A binder for this site on the preprotein translocase subunit SecB had two kinds of chemistry to reconcile. Greasy side chains, which give up water readily, lay close to acids and amides, which are costly to bury without a hydrogen-bonding partner. The binder was a nanobody of 117 residues, numbered here sequentially along the chain, as is the target. No binding measurements stand behind this account: every structure and outcome is a prediction.

Target sequence: MENNKNNLESGFKINNLLLLESTFSRVINVTFDNPEVVQNIDVDVNVSVNENTVVVTEEIKYNQTFNEIQEVSAIIKMVGVFEKFGDSELDLENFGNINGAAIIFPYIREHLTNLTSKAGLGLIIIPPFNFTKKEK

Starting nanobody: QVQLAESGGGLVQPGGSLRLSCSASGGGSSVSAMGWYRQAPGKQRELVASINLFFGGRTNYADSVKGRFTISRDNVEKRVYLEMNNLKPEDTAVYYCNARVKDDRYWGQGTQVTVSS

Predicted starting complex, target first:
Amino acid sequence: MENNKNNLESGFKINNLLLLESTFSRVINVTFDNPEVVQNIDVDVNVSVNENTVVVTEEIKYNQTFNEIQEVSAIIKMVGVFEKFGDSELDLENFGNINGAAIIFPYIREHLTNLTSKAGLGLIIIPPFNFTKKEK
Amino acid sequence: QVQLAESGGGLVQPGGSLRLSCSASGGGSSVSAMGWYRQAPGKQRELVASINLFFGGRTNYADSVKGRFTISRDNVEKRVYLEMNNLKPEDTAVYYCNARVKDDRYWGQGTQVTVSS
Repeated sequence: MENNKNNLESGFKINNLLLLESTFSRVINVTFDNPEVVQNIDVDVNVSVNENTVVVTEEIKYNQTFNEIQEVSAIIKMVGVFEKFGDSELDLENFGNINGAAIIFPYIREHLTNLTSKAGLGLIIIPPFNFTKKEK
Repeated sequence: QVQLAESGGGLVQPGGSLRLSCSASGGGSSVSAMGWYRQAPGKQRELVASINLFFGGRTNYADSVKGRFTISRDNVEKRVYLEMNNLKPEDTAVYYCNARVKDDRYWGQGTQVTVSS
């Protein structure tokens, strides 16, 4: 093995990725073919750092409303546990908020798509999210 | 804040075709739907076609344009198109692009479509 410990480059690995919450509900008659249907996605990311370990908790709330009635609701929360390797200095909190969040997001997207497909809502694919912008 | 820019309107003979284009900037991943509305002089703005970006591109059309108009989206850019075929004089209107972000709707400046001999 090459002498990676003397290399100033660093990286991270995923030690664990866990589903913490998966809640889903829909009304019996969901409105599809109406442009007044309101869809909202809220993304929340929380980062905790302990030594070389970065714990990233990511929550997505999906809500679909028609005539002020919530017709579909989902909450999906996952946690990723990342570990830094290498000797260079890194802002681990920033790493968690950007890289960690971006790594977790596709798993949440797939889970929501799976739930909505099973619920007969068709294939719902939430678009990519830019975690580098200050828009929480 | 979402900003919308329409293009592609113009004057065309009955039976002709036009393609409208609308690009959206801003709104990020929160833009859930885009569509086209039209308003003829003295009439209320009415839906022409919409596409739901969260429902995998599910479309909705006004009865008066079904089979003649097609809404589609660009897979790379936040842009939608309205392909208008077999145009009729009653299609004459200002066509407005619309985007939905959460509870809010955003409108473009509009593009004139005139179908006349």

Each step edited the template, meaning the best design up to that point, and was compared with it. The first template was the starting nanobody, which could not be placed on the target with confidence.

Step 1 combined F54L in CDR2 with D104T in CDR3, and the design ranked lower. The edits traded an aromatic ring for a smaller aliphatic group and removed a negative charge. Neither version had a reliable pose, so no contacts could account for the difference.

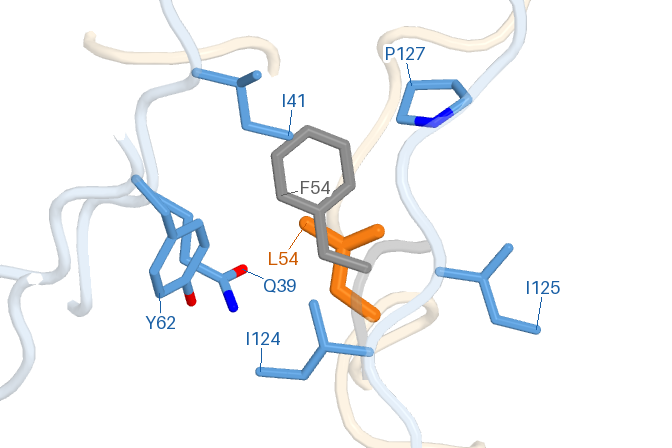
F54L near target Gln39, Ile41, Tyr62 and Ile125, with the old side chain in gray, the new one in orange and target residues in blue. These views use one predicted model apiece and draw its polar contacts as dashes; only those that persist from model to model count as bonds in the text.

With R100V in step 2, predicted affinity fell. A long, positively charged CDR3 side chain became a short, branched one that cannot form hydrogen bonds. The binding geometry remained uncertain, leaving the cause open.

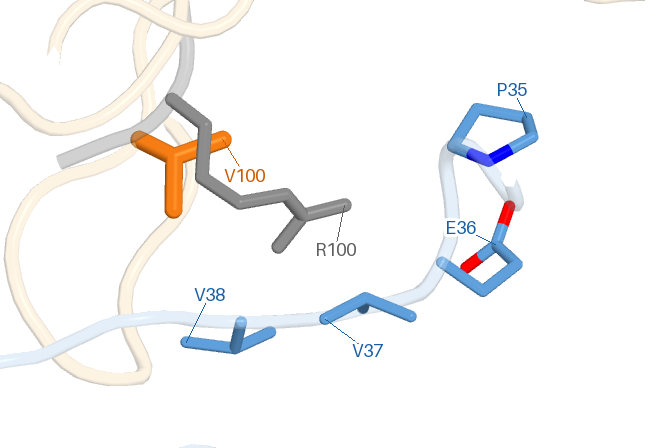
R100V beside target Pro35, Glu36, Val37 and Val38.

Step 3 paired S32L in CDR1 with F54Y in CDR2 and gave a weaker expected binder. One edit added hydrophobic bulk and the other put a hydroxyl on the ring. With no trustworthy placement, neither could be tied to a contact.

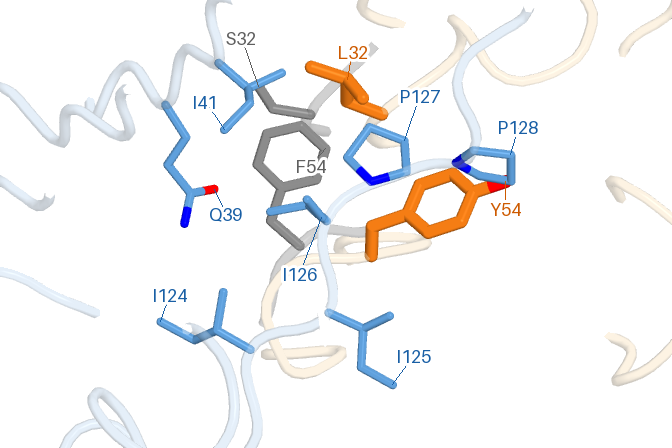
F54Y and S32L, with target Gln39, Ile41 and the stretch from Ile124 to Pro128.

S32G and N52K, made together in step 4, ranked below the template. Glycine allowed CDR1 more backbone freedom, while lysine brought a flexible positive charge to CDR2. The nanobody still had no settled position from which to read an explanation.

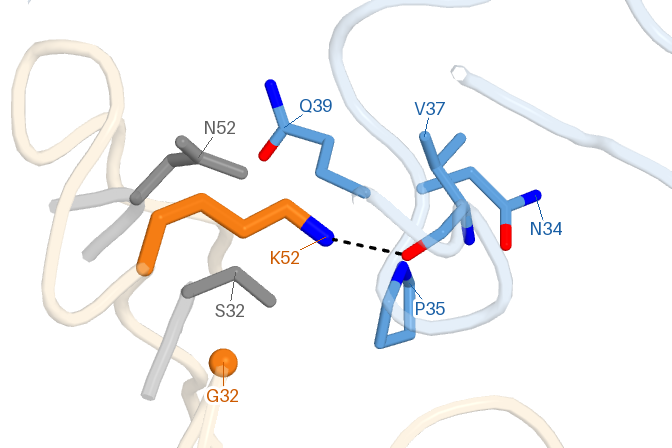
N52K and S32G near target Asn34, Pro35, Val37 and Gln39.

In step 5, F54M and F55A lowered predicted affinity. Together they stripped two neighboring aromatic rings from CDR2. Lost hydrophobic surface was a plausible cause, although there was no dependable model of the complex to confirm it.

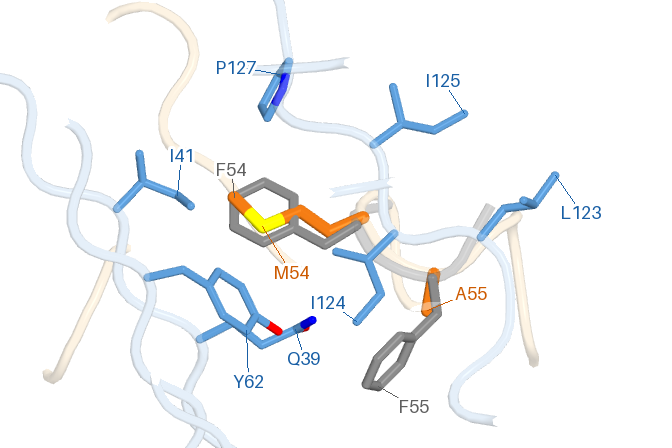
F54M and F55A, with target Gln39, Ile41, Tyr62, Leu123, Ile124 and Ile125.

Step 6, D103L, was expected to weaken binding. It replaced a CDR3 carboxylate with a nonpolar group of similar size. The pose stayed unresolved, so contacts offered no reason.

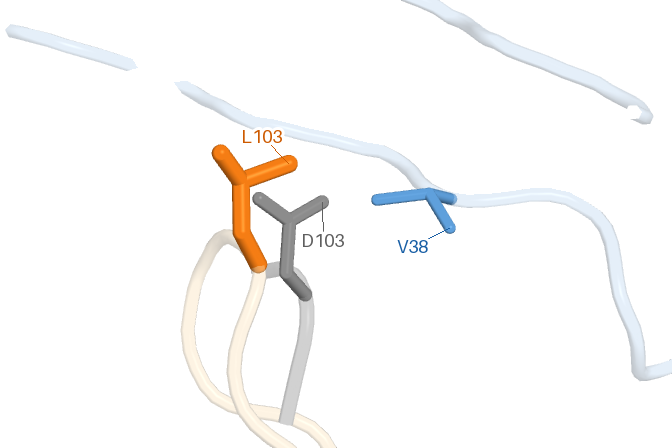
D103L next to target Val38.

T59L in step 7 ranked lower. This CDR2 edit exchanged a small hydroxyl-bearing residue for a larger hydrocarbon, again without a credible pose to interpret. The starting nanobody remained the template.

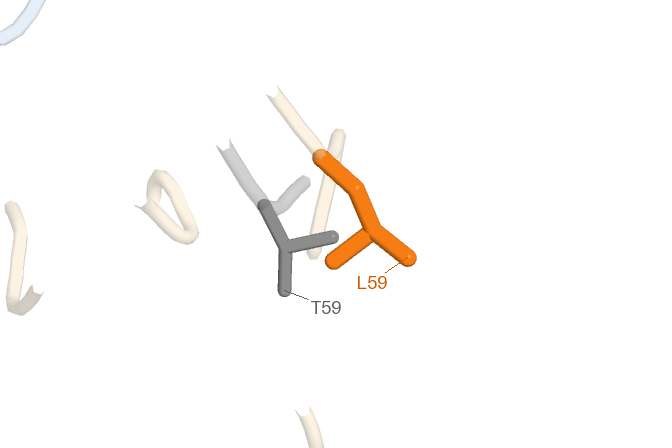
T59L, with no target residue near enough to be drawn.

Step 8 introduced F55W in CDR2, and predicted affinity rose. Where the phenylalanine version had no reliable placement, Trp55 nestled against target Phe32, Thr116, Leu121, Leu123 and Ile124 and formed a hydrogen bond to target Gln64. An indole offers a broader nonpolar face than a phenyl ring, along with an NH donor. That combination probably suited a hydrophobic patch with an amide at its edge. F55W was carried forward.

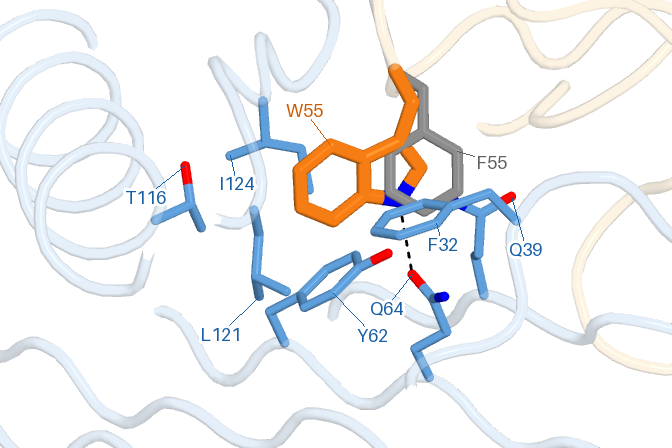
F55W among target Phe32, Gln64, Thr116, Leu121 and Ile124.

The design from step 9, with S29F in CDR1 and D103E in CDR3, ranked higher. Binder Ser29 had rested on target Pro127 and Pro128 and hydrogen-bonded to the Pro128 backbone. Phe29 gave up that bond but kept both prolines and reached Ile41, Val43, Phe105 and Phe129, a second hydrophobic cluster on the target.

Meanwhile, binder Asp103 had only grazed target Val38, whereas Glu103, longer by a methylene, lay against it and hydrogen-bonded to target Asn40. Either the extra burial or the extra reach could have helped, and the step did not separate them. Both edits entered the template.

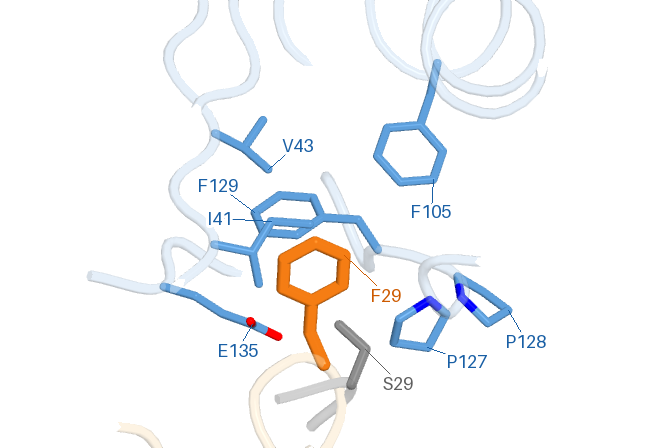
S29F with target Ile41, Val43, Phe105, Pro127, Pro128 and Phe129.

Step 10 made F29Y and W55Q, and predicted affinity fell sharply. Binder Tyr29 kept target Ile41, Val43, Pro127 and Phe129 but lost Phe105 and Pro128, perhaps because its hydroxyl was hard to accommodate among nonpolar groups. Binder Gln55 hydrogen-bonded to the target Leu121 backbone, yet retained only Ile124 of the tryptophan's packing partners and lost the bond to Gln64.

Nearby, binder Phe54 left target Ile124, and binder Arg58 swapped its bond to the Leu121 backbone for a salt bridge with target Asp33. Both edits put polar groups into greasy surroundings, and their shares of the loss were unknown.

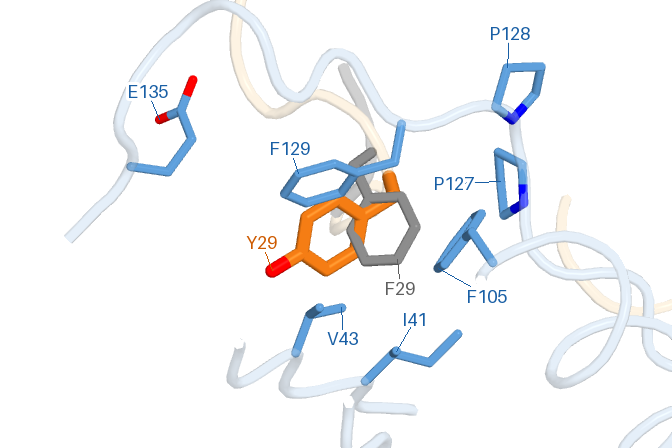
F29Y with target Ile41, Val43, Phe105, Pro127, Pro128 and Phe129.

A weaker binder was expected from step 11, R58G in CDR2. Arg58 had leaned on target Phe32 and hydrogen-bonded to the backbone of target Leu121, while glycine merely brushed Asp33. Arginine can lie along an aromatic ring and donate hydrogen bonds at the same time, and removing the side chain probably cost both benefits.

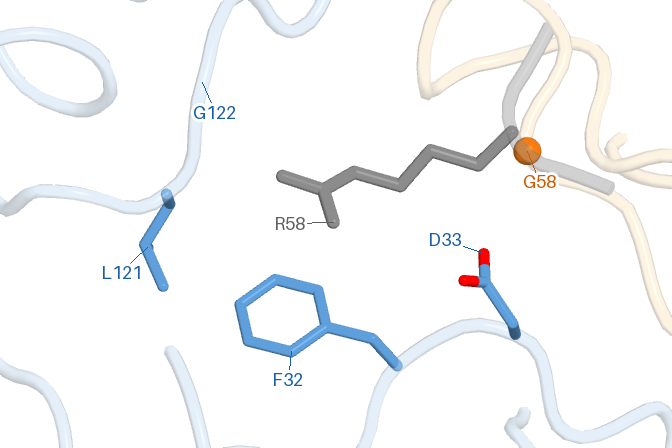
R58G near target Phe32, Asp33, Leu121 and Gly122.

In step 12, the adjacent CDR3 edits V101D and K102R raised predicted affinity. Binder position 101 had no persistent target contact as either valine or aspartate. Binder Lys102 had packed against target Asn40 and formed a salt bridge with Asp42. Arg102 preserved both and added hydrogen bonds to Asn40 and to the backbones of Ile41 and Lys136.

A guanidinium group can donate in several directions at once, which seemed well matched to this polar strand, although an indirect contribution from V101D could not be excluded. Elsewhere, binder Leu47 lost target Pro35, and binder Arg58 shifted from the Leu121 backbone to Asp33. Both edits were kept.

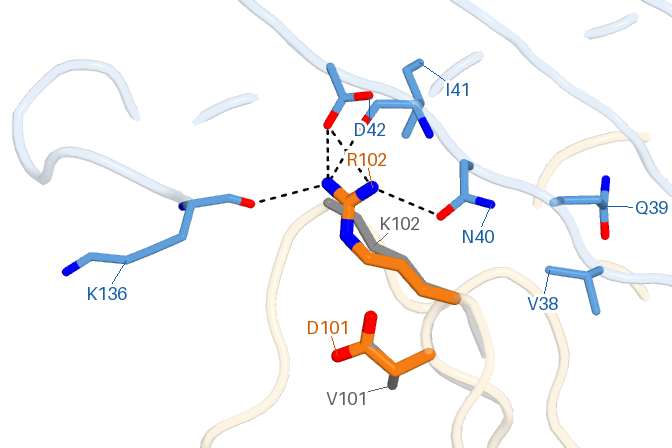
K102R and V101D, with target Asn40, Ile41, Asp42 and Lys136.

G56V in CDR2 was step 13, and it ranked above the template. Gly56 had scarcely reached target Leu123. Val56 packed against Leu123 and Ile125, and its backbone hydrogen-bonded to that of Leu123. Valine favors an extended backbone, so it may have steadied CDR2 alongside this target segment while also covering nonpolar surface. Binder Arg58 returned from Asp33 to the Leu121 backbone, and binder Phe54 lost contact with target Ile124. The edit became part of the template.

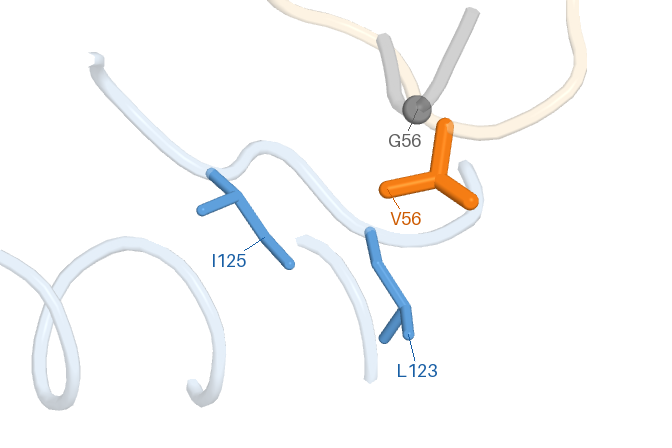
G56V beside target Leu123 and Ile125.

Step 14 brought R100M and E103I into CDR3, and the result was expected to be a much weaker binder. Arg100 had hydrogen-bonded to the backbone of target Pro35, paired with Glu36 and packed against Val38. Met100 only skimmed Pro35 and Val37. Binder Ile103 lost the glutamate's bond to target Asn40 and barely reached Val38.

The nonpolar replacements thus appeared to surrender polar interactions without gaining useful packing. The disturbance also spread to CDR2, where Trp55 lost target Thr116 and its hydrogen bond to Gln64, and Phe54 lost target Tyr62. New contacts, including a bond from Trp55 to the Leu121 backbone, evidently did not compensate. Neither edit could be singled out.

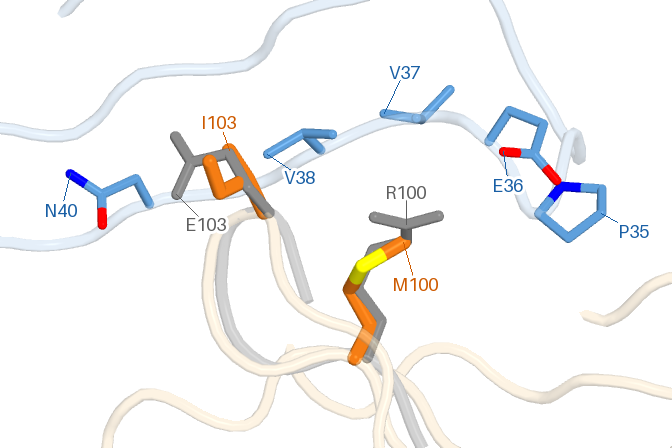
R100M and E103I, with target Pro35, Glu36, Val37, Val38 and Asn40.

Predicted affinity fell in step 15, which combined F29L and N52S. Binder Leu29 held most of the phenylalanine's partners but no longer reached target Val43. In CDR2, Asn52 had hydrogen-bonded to target Gln39, whereas the shorter Ser52 made no lasting contact, and binder Ser32 took up a bond to Gln39. Reduced reach at either edited position could explain the result. In CDR3, Arg100 let go of target Glu36 and Val38, Glu103 lost its bond to Asn40, and binder Arg105 bonded to the Pro35 backbone.

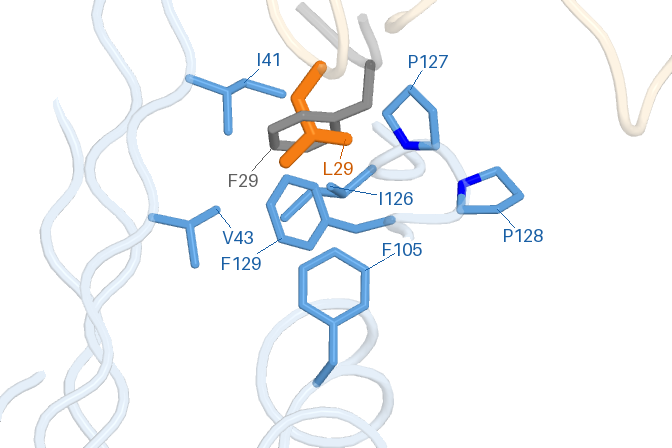
F29L with target Ile41, Val43, Phe105, Pro127 and Phe129.

Step 16, L53I in CDR2, left the ranking essentially unchanged. Both isomers made only glancing contact with target Ile125, so their different branching probably mattered little. The CDR3 contacts of Arg100 and Glu103 lost in step 15 disappeared here too, while binder Arg105 engaged target Pro35. This suggested that those contacts were interchangeable or loosely held. The template kept Leu53.

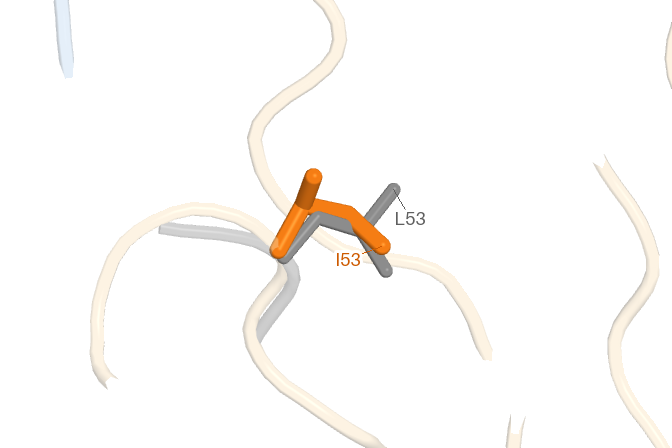
L53I, with no target residue close enough to appear.

With S32R in CDR1, step 17 ranked far lower. Binder Ser32 had sat against target Gln39, and Arg32 kept that contact and added a hydrogen bond to its backbone. However, binder Phe29 lost target Val43, binder Phe54 left Gln39 and picked up Ile124 and Ile126, and binder Arg100 lost its salt bridge with Glu36. The bulky, charged side chain may have pushed neighboring anchors out of place, at a cost that the new bond did not repay.

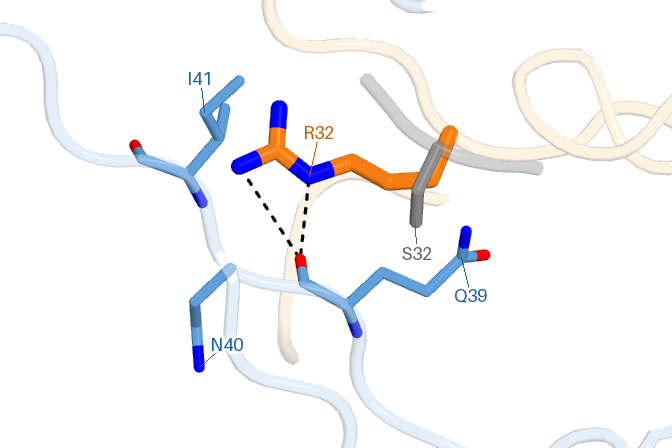
S32R beside target Gln39, Asn40 and Ile41.

T59V in step 18 made no appreciable difference to predicted affinity. Threonine and valine have nearly the same shape, and at this CDR2 position both just grazed target Asp33, so the hydroxyl seemed to contribute little. Binder Arg100 lost target Val38 and binder Glu103 lost its bond to Asn40, again without an evident penalty. The edit was not adopted.

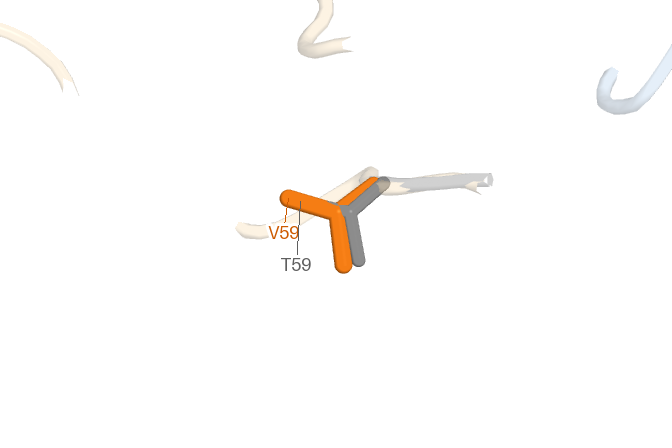
T59V, with no target residue within drawing range.

The best design overall was the template from step 13, carrying S29F, F55W, G56V, V101D, K102R and D103E. It ranked far above the starting nanobody, and its interface was modelled with confidence.

Final nanobody: QVQLAESGGGLVQPGGSLRLSCSASGGGFSVSAMGWYRQAPGKQRELVASINLFWVGRTNYADSVKGRFTISRDNVEKRVYLEMNNLKPEDTAVYYCNARDREDRYWGQGTQVTVSS

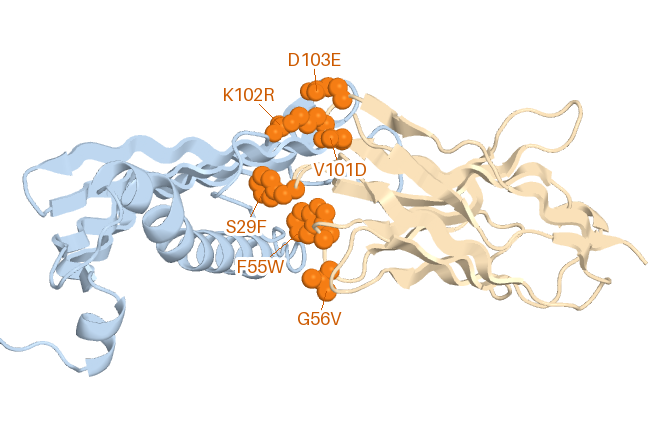
The whole final complex, with the target in pale blue, the binder in pale orange and the side chains that differ from the start as orange spheres.

The predictions favored a binder that covered both hydrophobic patches with aromatic side chains. Binder Trp55 occupied the patch around target Phe32, Leu121, Leu123 and Ile124 while bonding to Gln64, and binder Phe29 covered target Ile41, Val43, Phe105, Pro127 and Phe129. Binder Phe54 packed against target Gln39, Ile41, Tyr62 and Pro127. It and the branched Val56 also paired their backbones with target Ile125 and Leu123, respectively.

Around this core, the predictions favored polar side chains long enough to reach their partners. Binder Arg58 served target Phe32 and the Leu121 backbone, Asn52 met Gln39, and Arg102 engaged the strand from Asn40 to Asp42. Binder Arg100, Glu103 and Arg105 addressed target Glu36, Val38 and Asn40, although their individual contacts were variable. Binder positions 53 and 59 tolerated conservative swaps.

The changes to avoid, by these predictions, were arginine in place of the binder's small Ser32, loss of the Arg58 side chain, and nonpolar residues at 100 and 103. Designs with smaller or more polar residues at 29, 54 or 55 also ranked lower, though each carried more than one edit.